Side-chain replacements in a minibinder designed against a Paenibacillus transcriptional repressor

The surface that the binder covers on its target, a transcriptional repressor from Paenibacillus, is formed by short stretches of helix and the loops beside them. It mixes basic and acidic side chains with a few aromatic and aliphatic ones. Nothing here was measured: every structure and every effect on binding comes from computational prediction.

Target sequence, which may be a single domain of the protein: MMLTEQVDRIKERLKSKGYKLTPQRETTIRVLLEHEKDHLSAEEVFLLVKERFPEIGMATVYRVLDLLNELQIVQKVNFGDGAARFDLRAANSPHLHHHLICTQCGNVEEIMEDWLVSLEKRVEREFGFTVTDHRLDFQGVCSSCQMKEREKNKGGKNCQAVS

Starting binder, 79 residues: SNRMVREIKKLIEDLAKEMEKENKGVAKELQIIKEYVSNKEYKKARLALEKIAPRYSQKQEKVVDDIWIKIKFEFALLN

The predicted pose of the binder on its target:
Amino acid sequence: MMLTEQVDRIKERLKSKGYKLTPQRETTIRVLLEHEKDHLSAEEVFLLVKERFPEIGMATVYRVLDLLNELQIVQKVNFGDGAARFDLRAANSPHLHHHLICTQCGNVEEIMEDWLVSLEKRVEREFGFTVTDHRLDFQGVCSSCQMKEREKNKGGKNCQAVS
Amino acid sequence: SNRMVREIKKLIEDLAKEMEKENKGVAKELQIIKEYVSNKEYKKARLALEKIAPRYSQKQEKVVDDIWIKIKFEFALLN
């Protein structure tokens, strides 16, 4: 029910940029909508799409994801190991998600809040610039990986007090 | 590479000749896409390829996928 409305919105975004909603594009979009919080890789998208569209090739799914990314309907999030993930971008949301990307284990956490709202308003005010998009992700070490380093340092040496 | 670019252009040309019988408009657009590849305008080539997607049949899709993959590899090598 709500899924059909979301697909229609994306169909209009495609149409406004000169592209039609083909069966391959629609199936891929539906998979992304149903797995919105799962940060699917291209391979994961392909496997889920193939369940509904058995004749689809992997390259076709990559083409669709690439198109959606070029049209800013989908956001490509690159992790340190080269395993890109794909999230739908909210077309009319005043808030964007940020990501915390652990460079040691590859875990991704979402910040469910747009922390740049005030900064964007300042940019618009001070430079007379209309901000249409931003992206802010953080790379670092998650708490689990930090705890693993502490476990190793309990038996180690040459490490004074810092973990 | 120069070899890959020549391969891409040949695949596009062969597809354009096949499409002359089915859809002259698509064949003309494929010639434009071939020029984008020659000029290393790979983003334009990929986007133009997607604009013609509704106008070719599933039997050409494997060839289009092959062209797209090769263009994507050439773009990755430049970046």

On the target, K17, Q24, R25, A59, T60, Y62, R63, D66, L67 and E70 lie in helices, and G18, Y19, K20, T22 and E55 lie in loops. All replacements are in the binder. Each variant is made from the running best and compared with it. That is initially the starting design, which cannot be placed on the target with confidence.

E50R, in the binder's third helix, is predicted to be deleterious. It turns an acidic side chain into a basic one, but neither form has a reliable position on the target, so no contact explains the loss. The starting design remains the running best.

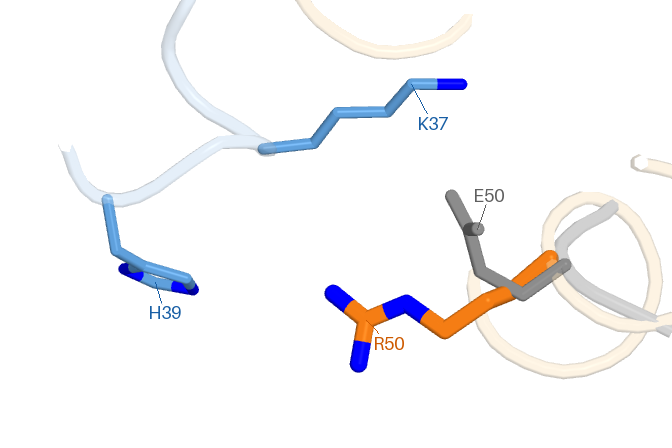
E50R near target K37 and H39, with the old binder laid onto the new pose; in close-ups the old side chain is gray, the new one orange and target residues blue. Here and below, any dashes link polar atoms that lie close in one sampled model; the text follows the consensus of the predictions, so the two can differ.

L47D+E61L+W68R is predicted to bind worse. It puts charges in place of a leucine in the third helix and a tryptophan in the fourth, and removes an acid from the fourth. The complex is still unresolved, leaving the cause unclear, and the variant is dropped.

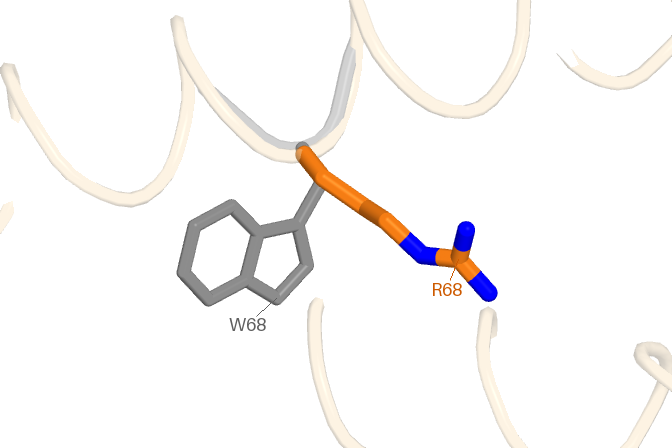
W68R, with the old binder laid onto the new pose and no target residue near enough to draw.

R55D, in the loop between the third and fourth helices, gives a large predicted gain. The binder now has a defined pose, although D55 itself makes no persistent contact with the target. The effect is presumably indirect: the charge reversal may ease the approach to a surface bearing several lysines and arginines, or the aspartate may favor a suitable loop shape. This variant becomes the running best.

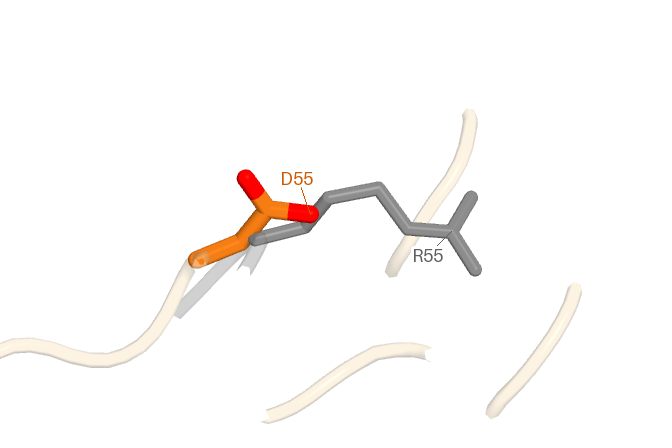
R55D, with no target residue close enough to appear.

L11Q+E29K+R46Y is predicted to strengthen binding. Binder positions 11 and 29, in the first and second helices, have no steady contact with the target in either form. In the third helix, R46 forms salt bridges to target D66 and E70, whereas Y46 lies against E70 and hydrogen-bonds to it. Binder W68 also loses its packing against target Y62. The arginine's salt bridges are evidently dispensable in this combination, but the gain cannot be assigned to any one replacement. All three are carried forward.

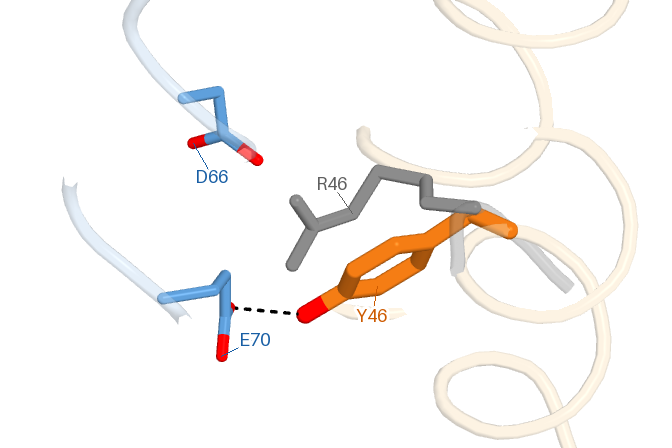
R46Y beside target D66 and E70.

E50Q+E61S+K72D is predicted to be strongly deleterious. In the running best, binder E50 forms salt bridges with target R25 and R63, hydrogen-bonds to R25 through a backbone group, and packs against Y19, R63 and L67. From the binder's fourth helix, E61 pairs with target R63 and K72 with target D66. The variant neutralizes both acids and sets an aspartate opposite an aspartate, and it has no dependable pose. Lost charge complementarity is a likely cause, and the variant is discarded.

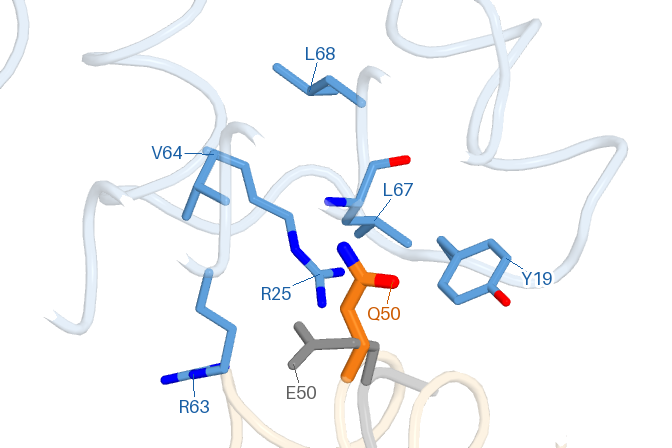
E50Q among target Y19, R25, R63 and L67, with the variant laid onto the earlier design's pose.

With W68N, the binder is predicted to bind much worse. The tryptophan, in the fourth helix, rests against target R63 and D66, and with asparagine in its place the binder can no longer be docked confidently. An indole offers a broad face for an arginine to lie on, which a small amide cannot supply. Because the replacement is made alone, it points directly to the importance of this position, and W68 stays.

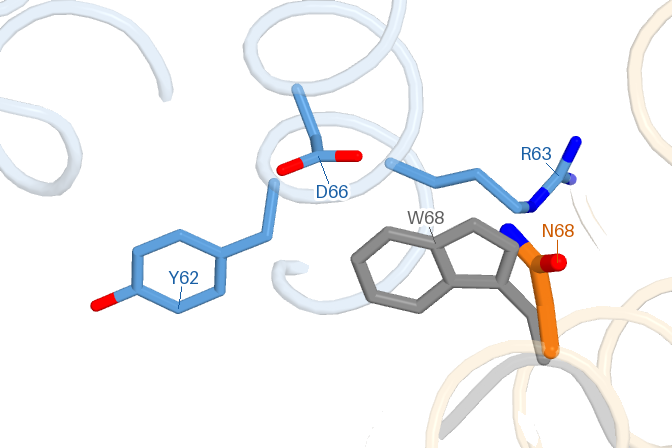
W68N near target Y62, R63 and D66, with the variant superposed on the earlier design's pose.

Y46N+L47R+P54H brings a large predicted loss. Binder Y46 and L47 both lie against target E70, with Y46 adding a hydrogen bond, and P54 in the binder's loop sits against target K20 and T22. The variant has no clear placement, even though an arginine could in principle pair with E70. Poorer packing or a looser loop without its proline could be responsible, and none of the replacements is kept.

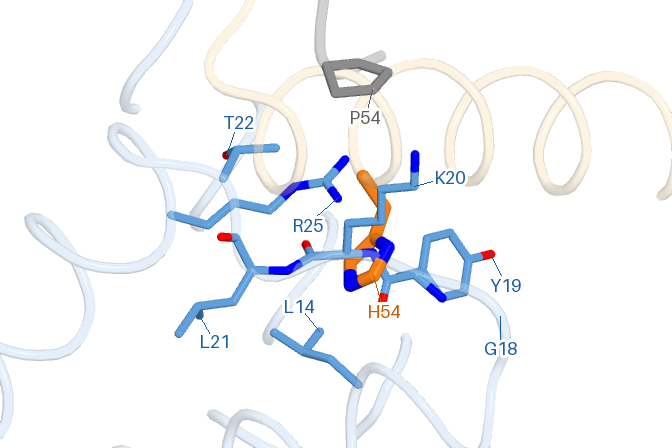
P54H near target K20, T22 and their neighbors, with the variant laid onto the earlier design's pose.

L47I+E61D+K72Q is expected to hurt considerably. The changes are chemically modest: isoleucine alters the branching of the side chain that touches target E70, aspartate shortens the acid paired with target R63, and glutamine removes the charge paired with target D66. The pose nevertheless becomes uncertain. Reach and shape may matter alongside charge, although the loss of K72 alone could account for the result. The running best is unchanged.

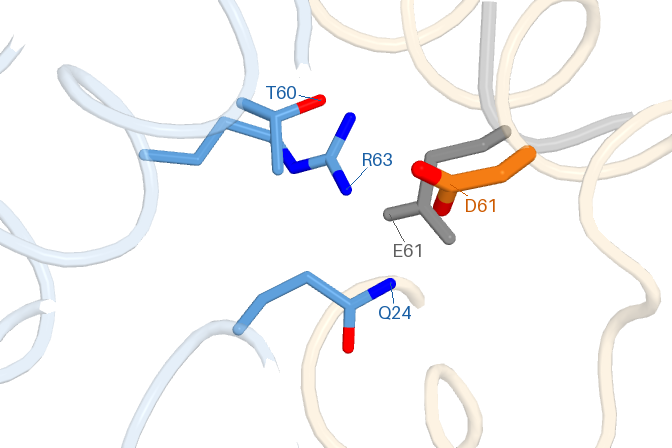
E61D with target Q24, T60 and R63.

E50L+K51E+K72R is predicted to weaken binding sharply. Leucine could preserve some of the packing of binder E50, but not its salt bridges to target R25 and R63. Binder K51, which lies against target G18 and Y19, has its charge reversed, while R72 retains a charge suited to target D66. No reliable complex emerges, so this says little about whether arginine alone would be tolerated at 72. The variant is set aside.

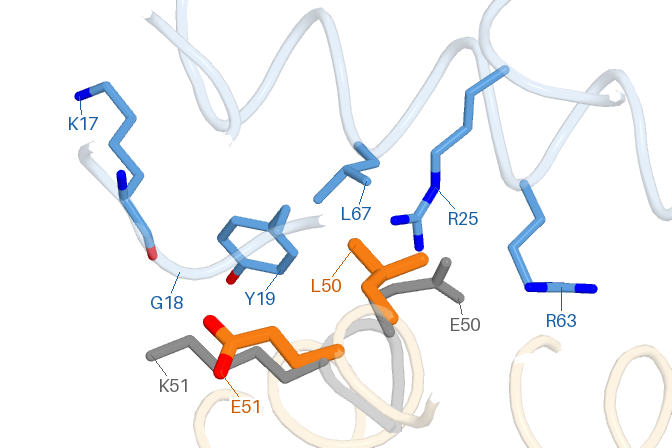
E50L and K51E near target G18, Y19, R25 and R63, with the variant overlaid on the earlier design's pose.

For K29E+E50T+E61L, the prediction is again a large loss. Binder position 29, which has no steady contact, reverts to its starting residue, while the other replacements remove acids that pair with target R63 and, in the case of E50, with R25. The binder's position becomes ill-defined, plausibly because neither threonine nor leucine can balance these arginines. The variant is not retained.

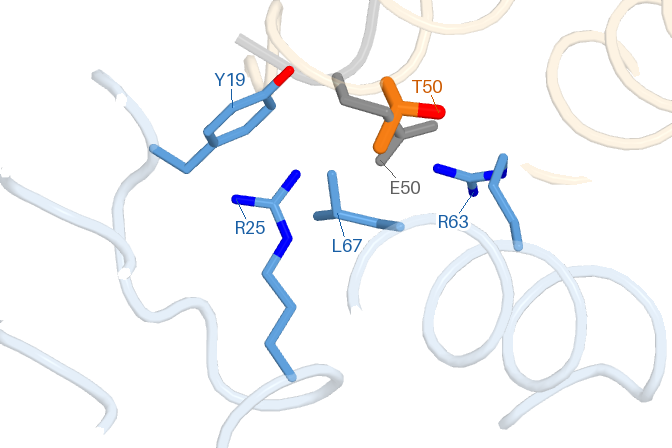
E50T with target Y19, R25, R63 and L67.

N39K+F73K+F75D is predicted to be beneficial. Binder position 39, in the second helix, and positions 73 and 75, in the fourth, make no lasting contact with the target before or after. Binder Y46 actually loses its hydrogen bond and packing with target E70, so the contacts do not explain the gain. Exchanging phenylalanines for charged residues may suit the binder's own surface, but this is conjecture. The variant becomes the running best.

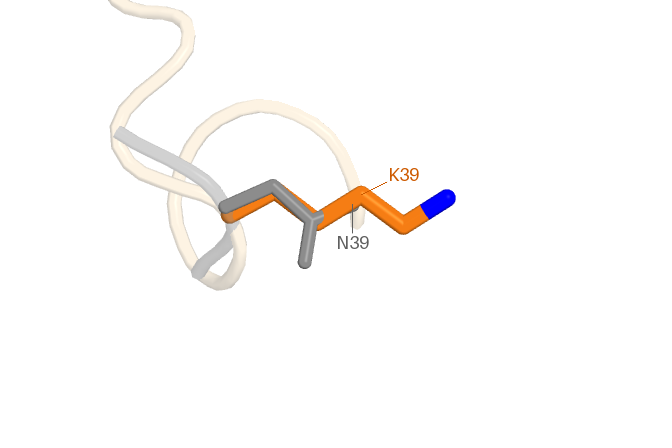
N39K, with no target residue within drawing range.

K43V+Y46M+E50I is predicted to bind far worse. All three positions are in the binder's third helix, where K43 forms a salt bridge with target E70 and Y46 now only grazes target D66 and E70. The variant has no trustworthy pose. Losing the ion pairs of K43 and E50 seems a likelier cause than losing the marginal tyrosine, though the effects are not separated. The running best stands.

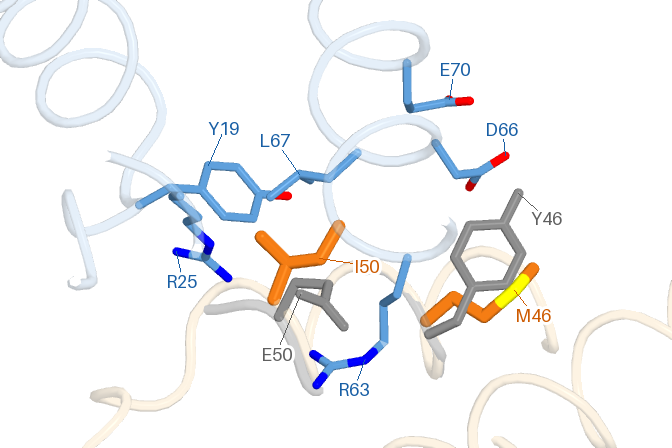
E50I and Y46M near target R25, R63, D66 and E70, with the variant laid onto the earlier design's pose.

E61Y+D65N+W68F is expected to hurt binding badly. Binder D65 packs against target A59 and T60, hydrogen-bonds to both the side chain and the backbone of T60, and forms a salt bridge with R63. Asparagine keeps its size without its charge, tyrosine removes the E61 salt bridge, and phenylalanine offers a smaller ring than W68. The fourth helix thus changes at successive turns facing target R63, which may be why the pose is no longer secure. The variant is dropped.

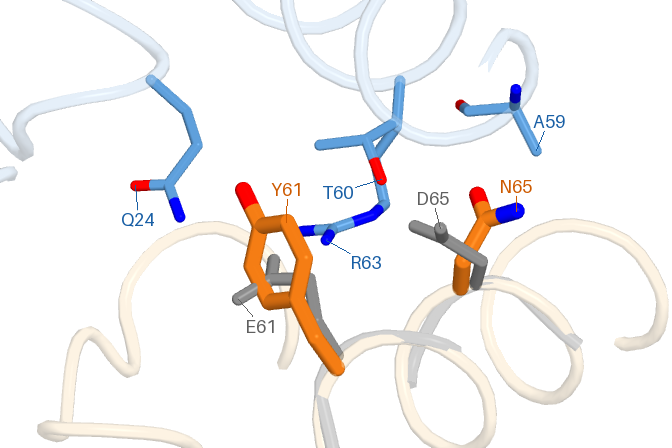
E61Y and D65N near target Q24, A59, T60 and R63, with the variant superposed on the earlier design's pose.

E50F is predicted to be strongly deleterious. A phenyl ring might seem suited to target Y19 and L67, against which the glutamate packs, but it cannot form salt bridges with target R25 and R63, and the binder is left without a convincing placement. This single replacement suggests that hydrophobic bulk is no substitute for the carboxylate, and E50 is retained.

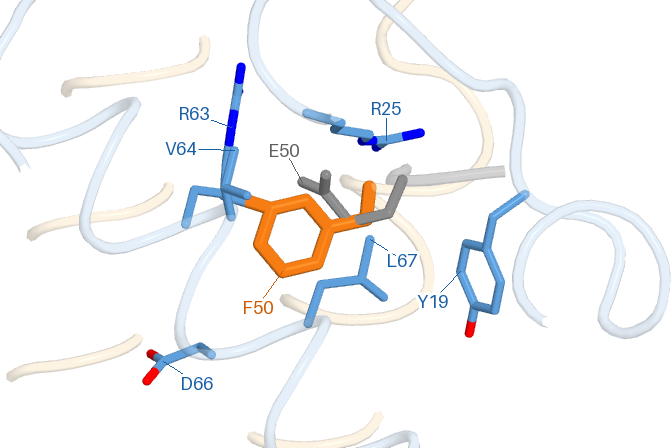
E50F among target Y19, R25, R63, D66 and L67.

L47V+K51R+K72D results in a large predicted loss. Valine shortens the binder side chain resting on target E70, arginine enlarges the one resting on target Y19, and aspartate replaces the lysine paired with target D66. The complex is not confidently modelled. Repulsion between binder D72 and target D66 is a reasonable suspect, but it is not tested alone, and the variant is discarded.

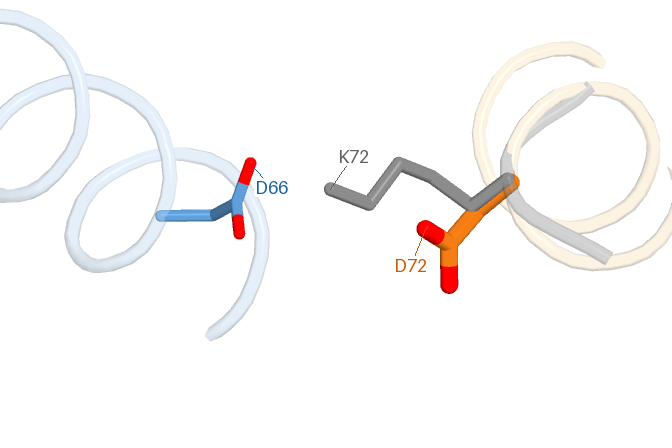
K72D opposite target D66, with the variant laid onto the earlier design's pose.

E50N+K51L+E61A is predicted to weaken binding greatly. Asparagine is polar but neutral and shorter than glutamate, alanine cannot pair with target R63, and leucine changes the side chain lying on target Y19. The binder again lacks a settled pose, consistent with a need for negative charge beside the target's arginines. The running best is kept.

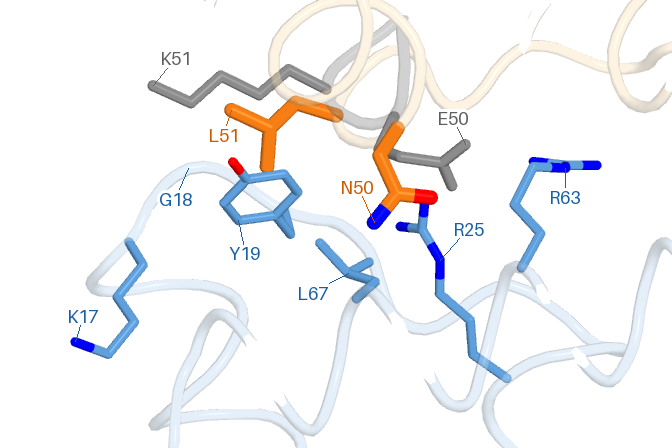
E50N and K51L near target G18, Y19, R25 and R63, with the variant overlaid on the earlier design's pose.

E50Y is predicted to bind much worse. Here a pose survives: the tyrosine keeps the packing against target Y19, R63 and L67 and the backbone hydrogen bond with R25, and it adds packing and a hydrogen bond to D66. Elsewhere, binder W68 gains contact with target Y62, and binder I69 with target A59. The salt bridges from position 50 to R25 and R63 are gone, however, and the new contacts apparently do not compensate. The glutamate stays.

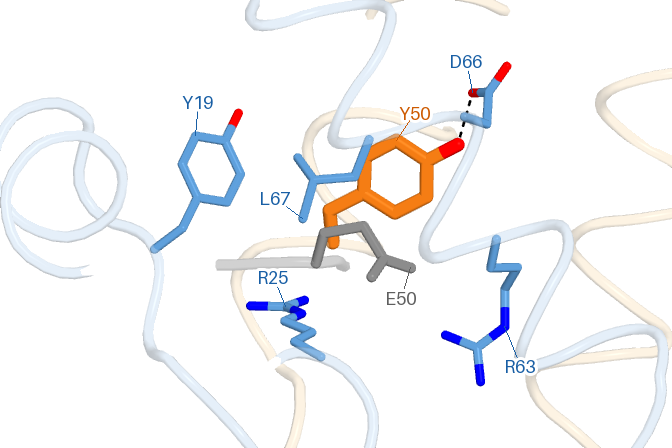
E50Y among target Y19, R25, R63, D66 and L67.

A53W, in the binder's loop, is predicted to be deleterious. The alanine takes part in a backbone hydrogen bond with target K20, whereas the tryptophan packs against K20 and T22 without that bond. Binder Y46 regains its hydrogen bond and packing with target E70, and binder E61 gains a hydrogen bond to target Q24. The bulky ring may prevent the close approach of the two loops, at a cost that these additions do not repay. The variant is not kept.

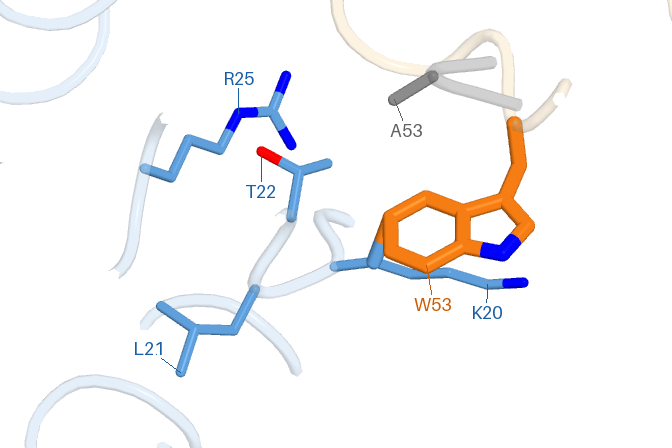
A53W beside target K20, L21, T22 and R25.

The best design overall is L11Q+E29K+N39K+R46Y+R55D+F73K+F75D. It has a confidently modelled interface and is predicted to bind far better than the starting design, although none of its replaced side chains makes a firm contact with the target.

Final binder: SNRMVREIKKQIEDLAKEMEKENKGVAKKLQIIKEYVSKKEYKKAYLALEKIAPDYSQKQEKVVDDIWIKIKKEDALLN

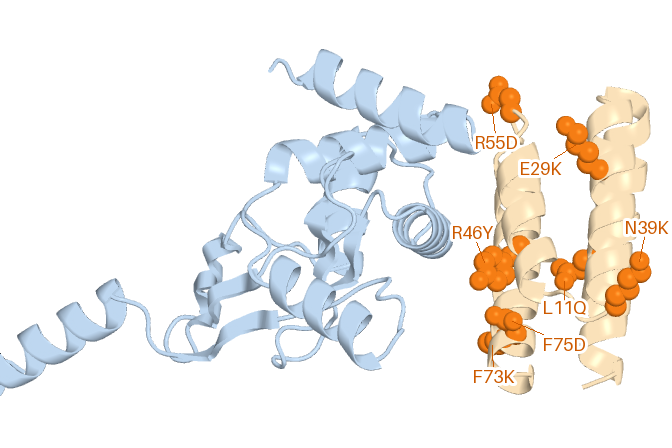
The whole final complex, with the target in pale blue, the binder in pale orange and side chains that differ from the start as orange spheres.

Against this target, the predictions favor a binder that surrounds R63 with acids and covers it with a large aromatic ring. Binder E50 pairs with both R25 and R63 while packing against Y19 and L67, E61 and D65 also pair with R63, D65 hydrogen-bonds to T60, and W68 lies over R63 and D66. Single replacements support E50 and W68 most directly. The favored design also answers target D66 and E70 with the lysines K72 and K43, and packs L47 against E70, K51 against Y19 and Q58 against E55, though none of these is tested in isolation. In the binder's loop, the predictions prefer a small alanine at 53, whose backbone can reach target K20, and aspartate over arginine at 55. They disfavor neutral or basic residues at 50, a small polar residue at 68, bulk at 53, and combinations that strip away the salt bridges. Added packing does not make up for lost ion pairs or backbone bonding here, and the predicted gains come largely from variants that alter positions outside the main contacts while leaving those contacts intact.